The target is a DUF721 domain-containing protein from Candidatus Kuenenbacteria.

Target sequence: MFFTPINSILNKKFRDSPLAERITASLVCEEFDKIMFAVFGEKIVHKAQAMYLNNSVLTIASLSPIISQEIKLHELELIDKVNRKFQGEIVKRLRLLI

Starting antibody Fv, with heavy (HC) and light (LC) chains each numbered sequentially: VH: QVQLVQSGAEVKKPGSSVKVSCKASGGTLSGYLVSWVRQAPGQGLEWMGWIFPNIRGTNYAQKFQGRVIITADESSNTAYMELNSLKSEDTAVYYCAKMNLGGPGDDDDDDHRALDIWGQGTMVTVSS VL: DIVLTQTPLSLPVSLGDQASISCRSSQSVEDDWGDSQLHWYLQKPGQSPKLLIYKASNRASGVPDRFSGSGSGTDFTLKISRVEAEDLGVYFCSQTYLGQPPTFGAGTKLELK

Modelled complex:
Amino acid sequence: MFFTPINSILNKKFRDSPLAERITASLVCEEFDKIMFAVFGEKIVHKAQAMYLNNSVLTIASLSPIISQEIKLHELELIDKVNRKFQGEIVKRLRLLI
Amino acid sequence: QVQLVQSGAEVKKPGSSVKVSCKASGGTLSGYLVSWVRQAPGQGLEWMGWIFPNIRGTNYAQKFQGRVIITADESSNTAYMELNSLKSEDTAVYYCAKMNLGGPGDDDDDDHRALDIWGQGTMVTVSS
Amino acid sequence: DIVLTQTPLSLPVSLGDQASISCRSSQSVEDDWGDSQLHWYLQKPGQSPKLLIYKASNRASGVPDRFSGSGSGTDFTLKISRVEAEDLGVYFCSQTYLGQPPTFGAGTKLELK
């Protein structure tokens, strides 16, 4: 007979809470910004930022039509990279603002 | 609710510069795109440029490129617009306005790209 | 740049009338998510513009339900079902289509006959 550790049960409750969802969404935005820098390099600097994640849609503010086009062309790659970091389909689509 | 308060009216000579301030109160400029829009006597609104303070990114209308500088100081919660090499046709009321880009948990109707809060305007008169 | 053409430029009314203002854009302002990035502002005499309608048909907070917006693509309409004295002023449409400079219509002055 195997016992489930109490910490495992508490961690599951935390992971499913509204607070954990907001913390995870914030971490997704931070990781996505790092991924954008890894893929695009210095040309992304001061040009775009992941803003928030609502209903598996990640909203990105971009101030450059050229950068917006680059993000759109690489959408599936960027989504795949961030989803691998979080071991799930946490982002399904990107939404560009500006 | 955020309010935008602008600096007072200015009278300038041709060839000089003006710097208009736009201070946010009741909230922060972080997460908002701040636009500058002017209106010459006799109407018409004209977009000059915007700044996204989070990343210090700016865009300028082509007409003003090279003459306008838009900045933000997050510590004072203030945006600035500087217009150089003033001409008489630069006589106008200058507005700052913010765009709500939405936030975590917002409905689709809350993340609009409209200018939802405007400053009171700053009259800049350019005359010899 | 996207040109917005407003008609009429002047709209004389009596209080209690219905008013209708048109805005036509030189190209579609509908984004990939199905939203028309077309907004309406009212500028009362001596005041800053105030947002009335965003994304073609959504009333901003505090805007009375006598204001309604409609349209999609390139053709947009603002209606006022029963004009009140506080509704007098200049109405502007504006677009914020992604990747384009924001632009404004020339304005429609709503004034008493």

All structures and outcomes here are computed predictions, and none has been tested experimentally.

The first candidate combines HC p.Arg113Glu with LC p.Trp33Phe, and the modelled interface improves. HC Glu113 gives up a hydrogen bond to the target's Leu96 backbone but stays against Leu97. The smaller LC Phe33 ring keeps target Val57, Arg93 and Arg95 and adds Leu94, while LC Asp35 gains a salt bridge to target Arg95. Less positive charge plausibly suits this basic patch, though neither replacement is tested alone. Both carry forward into the parent, the design on which the next candidate is built.

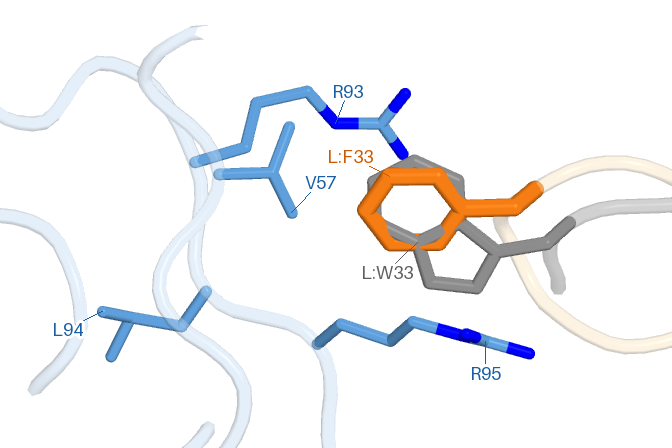
LC p.Trp33Phe, with the old side chain in gray, the new in orange, and target Val57, Arg93, Leu94 and Arg95 in blue. Each close-up shows one of several predicted models, with close polar atoms joined by dashes; some don't hold up in repeat predictions, and the text doesn't count them.

With HC p.Arg56Gln, HC p.Gly103Phe and LC p.Asp32Thr, the modelled interface deteriorates sharply. The antibody cannot be placed reliably, so only the parent's contacts offer clues. There, LC Asp32 forms a salt bridge with target Lys72, which neutral threonine cannot reproduce. HC Gly103 hydrogen-bonds through its backbone to target Asn54, and HC Arg56 only grazes target His46. The parent stays.

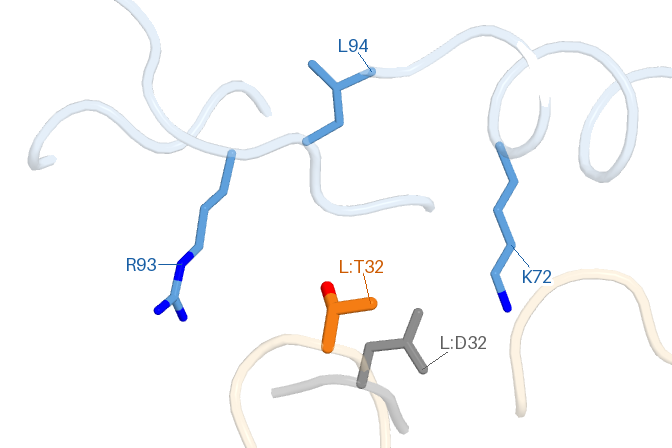
LC p.Asp32Thr beside target Lys72, Arg93 and Leu94.

HC p.Ile55Leu, HC p.Asn59Ile and LC p.Gly99Ser together make the modelled interface deteriorate severely, leaving no dependable pose. In the parent, HC Ile55 nestles against target residues His46 to Gln49 and Leu63, and HC Asn59 hydrogen-bonds to the Leu63 backbone, which an isoleucine side chain cannot do. LC Gly99 shares a backbone hydrogen bond with target Ile98. Disruption of CDR-H2 is a plausible cause, and the candidate is dropped.

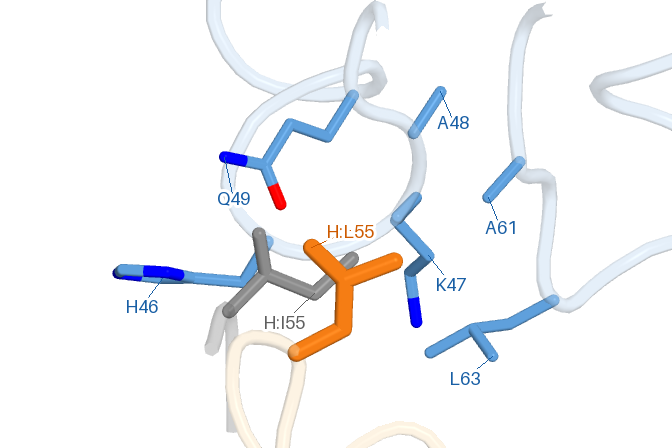
HC p.Ile55Leu among target His46, Lys47, Ala48, Gln49 and Leu63.

A candidate carrying HC p.Phe52Arg, HC p.Gly103Gln and LC p.Phe33Ile leaves the modelled interface about level. HC Arg52 hydrogen-bonds to target Gln49 and keeps Leu63, but loses Met51 and Ala61. LC Ile33 retains only target Arg95, and HC Gln103 lacks the bond to target Asn54. New backbone hydrogen bonds, from HC Thr58 to target Lys47 and HC Gly105 to target Met51, may offset the thinner packing. The parent is retained.

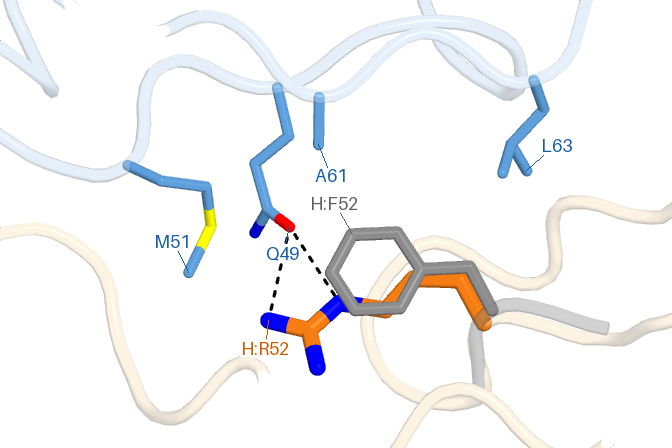
HC p.Phe52Arg near target Gln49, Met51, Ala61 and Leu63.

Next come HC p.Gly103Arg, HC p.His112Arg and LC p.Gly99Ser, with which the modelled interface improves. LC Ser99 keeps the backbone pairing with target Ile98, adds hydrogen bonds to Ser68 and the Ile98 backbone, and touches Pro65. HC Arg103 trades the bond to target Asn54 for packing against Tyr52 and Arg22, despite the latter's like charge. HC Arg112 makes no lasting contact. The small hydroxyl and added packing may both help, and all three replacements enter the parent.

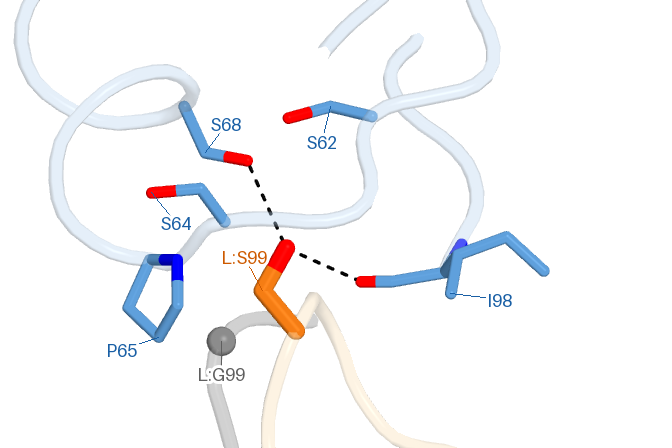
LC p.Gly99Ser with target Pro65, Ser68 and Ile98.

Under HC p.Phe52Trp, HC p.Leu101Ser and LC p.Phe33Tyr, the modelled interface deteriorates greatly. The antibody shifts, and the bulkier HC Trp52 leaves target Leu63 for Thr59, Ala61 and Ile98. HC Ser101 exchanges nonpolar contact with target Ile98 for hydrogen bonds, while LC Tyr33 bonds to target Glu75 but loses Val57, Leu94 and Arg95. The CDR-H2 hydrogen bonds to target His46 and Leu63 also go. The new polar contacts apparently fail to compensate, and the parent stands.

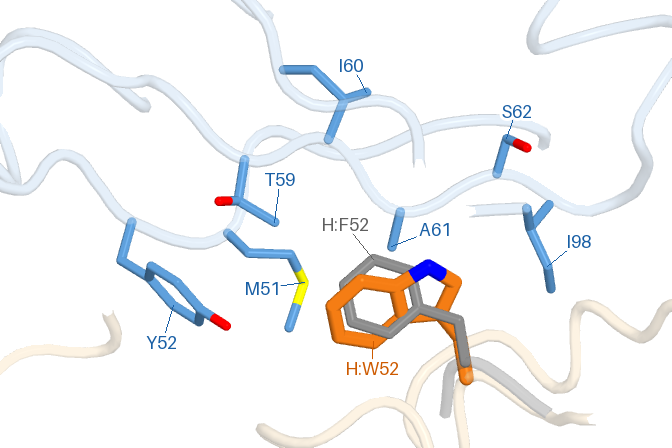
HC p.Phe52Trp near target Met51, Thr59, Ala61 and Ile98, with the old binder laid onto the new pose.

Pairing HC p.Pro104Ile with HC p.Glu113Trp makes the modelled interface deteriorate steeply, and no trustworthy placement emerges. The parent's HC Glu113 now forms a salt bridge with target Arg95, and HC Pro104 rests against target Tyr52. Tryptophan removes the charge and adds bulk, while isoleucine releases proline's constraint on the loop. Either could be responsible, and neither is kept.

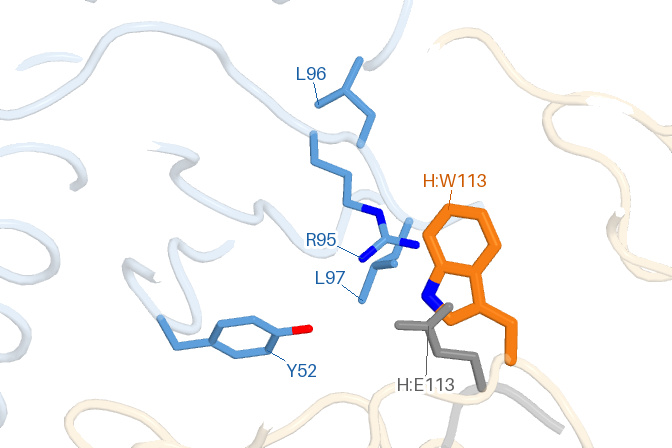
HC p.Glu113Trp beside target Tyr52, Arg95, Leu96 and Leu97.

When HC p.Ile55Leu accompanies HC p.Arg103Gly, the modelled interface deteriorates sharply. HC Leu55 loses target Gln49 and the backbone hydrogen bond to His46, and HC Asn59 loses its bond to target Leu63. HC Gly103 scarcely reaches target Tyr52. Since glycine serves at that position in earlier parents, leucine's different branching is a reasonable suspect, although the lost arginine packing may also count. The parent is unchanged.

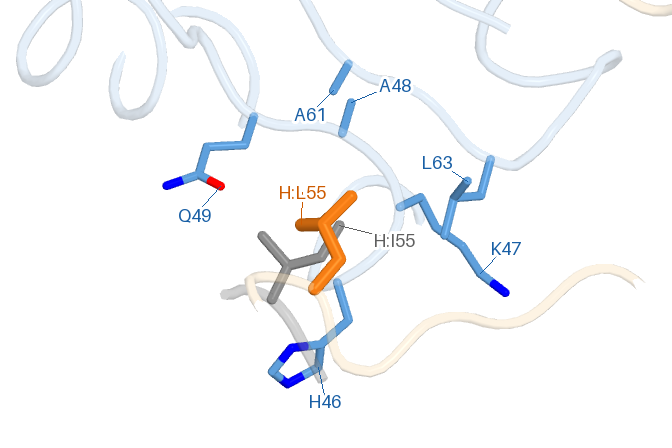
HC p.Ile55Leu with target His46 to Gln49, Ala61 and Leu63.

For HC p.Thr58Val with HC p.Leu101Thr, the modelled interface deteriorates by a wide margin. HC position 58 only brushes target Leu63 with either side chain. The clearer change is at HC position 101, where the shorter, more polar threonine contacts target Leu97 instead of Ile98. This suggests that hydrophobic cover for Ile98 matters, without proving it. Both replacements are discarded.

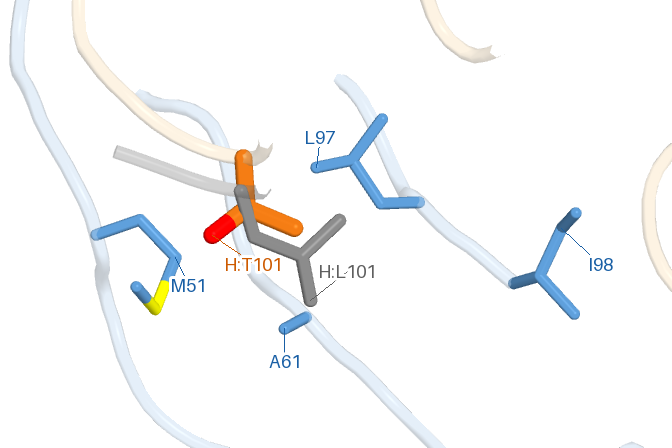
HC p.Leu101Thr near target Met51, Ala61, Leu97 and Ile98.

HC p.Glu113Arg and LC p.Ser99Leu form the next candidate, whose modelled interface deteriorates severely. Its pose is too uncertain to read. Arginine puts a positive charge where the parent pairs with target Arg95, and leucine substitutes bulk for the hydroxyl that bonds to target Ser68. The starting design accommodates HC Arg113, so charge reversal may be only part of the explanation. The parent remains.

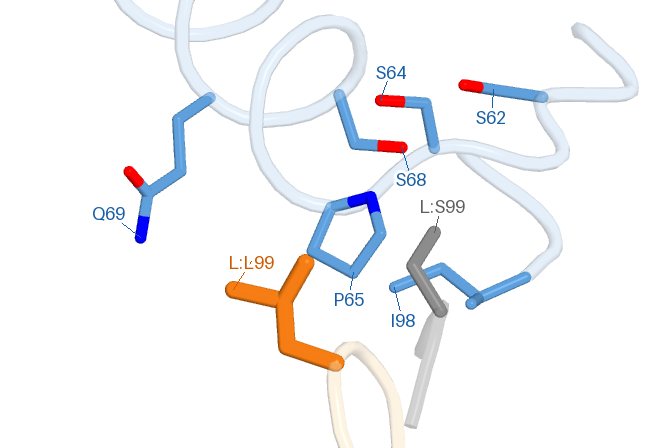
LC p.Ser99Leu beside target Pro65, Ser68, Gln69 and Ile98.

With HC p.Thr58Ser and HC p.Pro104Lys, the modelled interface deteriorates greatly. HC Ser58 remains peripheral, but HC Lys104 hardly meets target Tyr52, and neighbouring HC Arg103 loses that ring too. HC Leu101 moves from target Ile98 to Leu97. These wider losses suggest that proline holds CDR-H3 in a useful shape as well as supplying its own contact. The candidate is set aside.

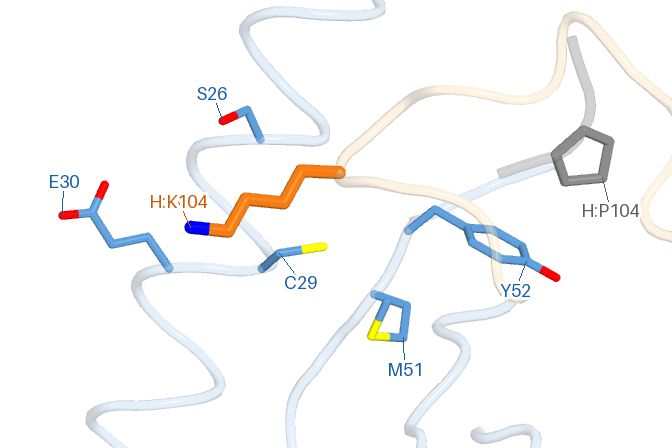
HC p.Pro104Lys near target Glu30, Met51 and Tyr52, with the old binder laid onto the new pose.

Combining HC p.Asn54Ser and LC p.Gln37Tyr causes the modelled interface to deteriorate steeply. Local contacts do not explain this: HC Ser54 preserves the hydrogen bond to target Gln49, and LC Tyr37 gains a bond to target Arg95 and contact with Leu97. The cost may lie elsewhere, as HC Arg103 leaves target Tyr52 and LC Asp32 loses its backbone bond to target Arg93. Neither replacement is adopted.

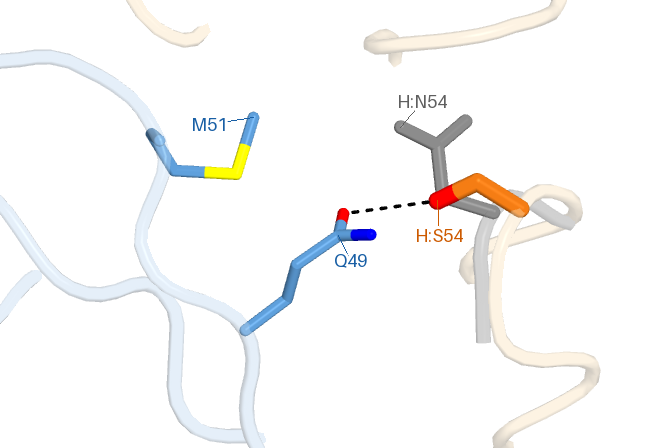
HC p.Asn54Ser beside target Gln49 and Met51.

The candidate with HC p.Asp106Glu, LC p.Phe33Tyr and LC p.Ser99Thr sees its modelled interface deteriorate sharply, with no reliable pose. Each replacement slightly enlarges a contacting residue. In the parent, HC Asp106 forms a salt bridge with target Arg22, LC Phe33 lies against target Val57 and Arg93 to Arg95, and LC Ser99 bonds to target Ser68 and Ile98. At least one site seems to need a precise fit. The parent holds.

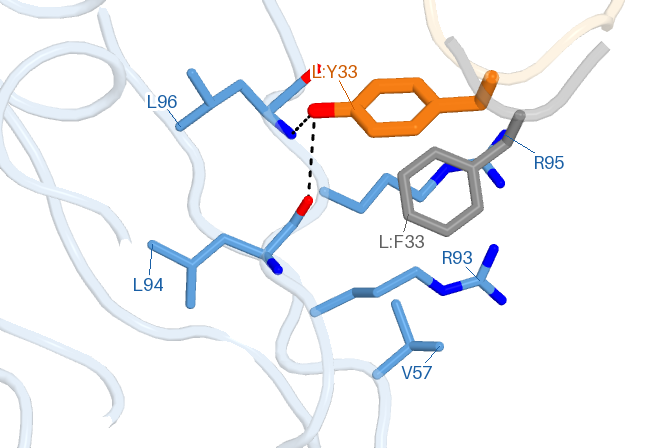
LC p.Phe33Tyr among target Val57 and Arg93 to Leu96.

After HC p.Gly57Arg and HC p.Asp106Asn, the modelled interface deteriorates severely, and the antibody's position is uncertain. Asparagine preserves the size of HC Asp106 but removes the charge that pairs with target Arg22. HC Gly57 sits at the fringe of target His46 and Leu63, where arginine could crowd the contact or strain the loop. The effects cannot be separated, and the parent stays.

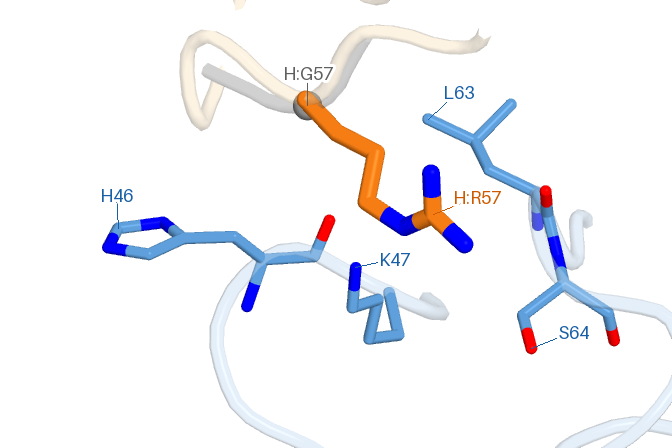
HC p.Gly57Arg near target His46, Lys47, Leu63 and Ser64, with the variant laid onto the earlier design's pose.

HC p.Arg103Leu comes with LC p.Asp35Tyr, and the modelled interface deteriorates. HC Leu103 keeps target Tyr52 and removes the like-charge approach to Arg22, but also gives up packing there. LC Tyr35 lies against target Arg95 where aspartate makes a salt bridge. Any relief from repulsion appears too small to cover these losses, and neither replacement carries forward.

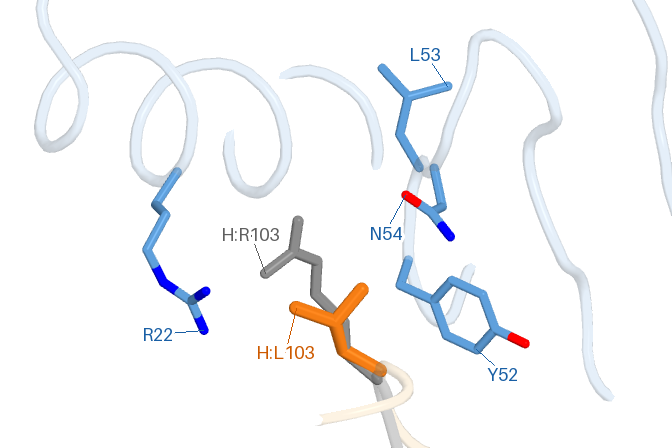
HC p.Arg103Leu beside target Arg22, Tyr52, Leu53 and Asn54.

With HC p.Asp110Ser and LC p.Leu98Tyr, the modelled interface improves. LC Tyr98 keeps leucine's contact with target Leu96 and extends to Ser68 and Leu97, while HC position 110 has no persistent contact before or after. HC Asn59 gains packing against target Leu63, although LC Ser99 loses target Pro65 and its backbone pairing with Ile98. The broader aromatic surface is a likely contributor, but removing a loop charge could also matter. Both replacements join the parent.

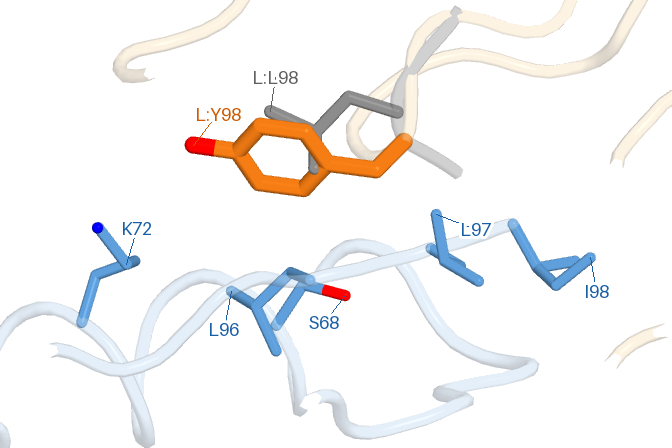
LC p.Leu98Tyr with target Ser68, Lys72, Leu96, Leu97 and Ile98.

HC p.Asn54Ser, HC p.Ile55Met and LC p.Tyr98Leu leave the modelled interface about as good as the parent's. Flexible HC Met55 preserves isoleucine's contacts and adds target Ala61, and HC Ser54 hydrogen-bonds to target Gln49. LC Leu98 exchanges target Ser68 for Ile98, while LC Ser99 recovers target Pro65 and its backbone pairing with Ile98. Gains and losses may cancel, and the parent is kept.

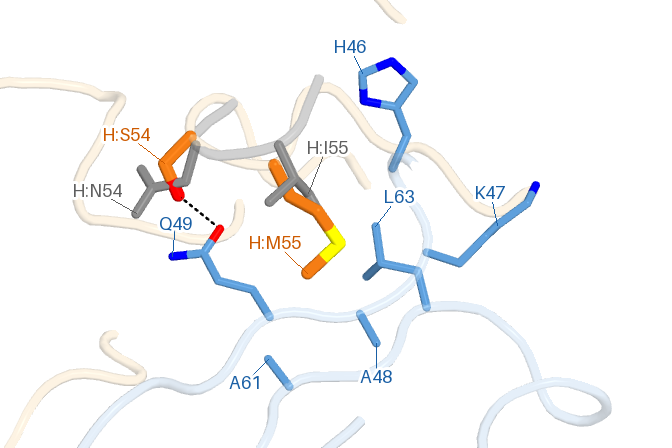
HC p.Ile55Met and HC p.Asn54Ser near target His46 to Gln49, Ala61 and Leu63.

That parent is the best design overall, with a confidently modelled interface that improves greatly on the start. It carries HC p.Gly103Arg, p.Asp110Ser, p.His112Arg and p.Arg113Glu, and LC p.Trp33Phe, p.Leu98Tyr and p.Gly99Ser.

Final sequence: VH: QVQLVQSGAEVKKPGSSVKVSCKASGGTLSGYLVSWVRQAPGQGLEWMGWIFPNIRGTNYAQKFQGRVIITADESSNTAYMELNSLKSEDTAVYYCAKMNLGRPGDDDDSDREALDIWGQGTMVTVSS VL: DIVLTQTPLSLPVSLGDQASISCRSSQSVEDDFGDSQLHWYLQKPGQSPKLLIYKASNRASGVPDRFSGSGSGTDFTLKISRVEAEDLGVYFCSQTYYSQPPTFGAGTKLELK

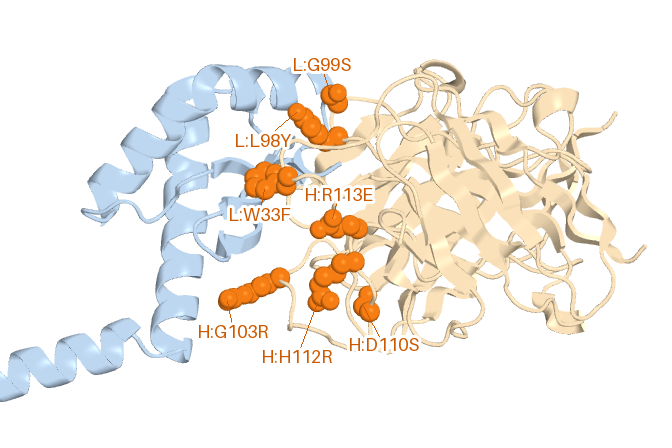
The final complex, with the target in pale blue, the binder in pale orange and side chains that differ from the start as orange spheres.

The predictions favor hydrophobic cover for target Ile98, supplied by HC Leu33, Trp50, Met99 and Leu101. Around target Leu63 and the His46 to Met51 stretch, they favor HC Phe52, a hydrogen-bonding HC Asn59, and isoleucine or possibly methionine at HC position 55. Target Tyr52 is best met by rigid HC Pro104 and long HC Arg103. Along the target's Arg93 to Leu97 strand, the preference is for aromatic LC Phe33 and Tyr98, with small LC Ser99 nearby. Acids meet the surrounding positive charges: HC Asp106 with target Arg22, HC Glu113 with target Arg95, and LC Asp32 with target Lys72.

Because every candidate combines replacements, the cautions are inferences. The predictions weigh against removing those acids, replacing HC Pro104, or placing leucine at HC position 55, a small polar residue at HC position 101, tyrosine at LC position 33, or a side chain larger than serine at LC position 99.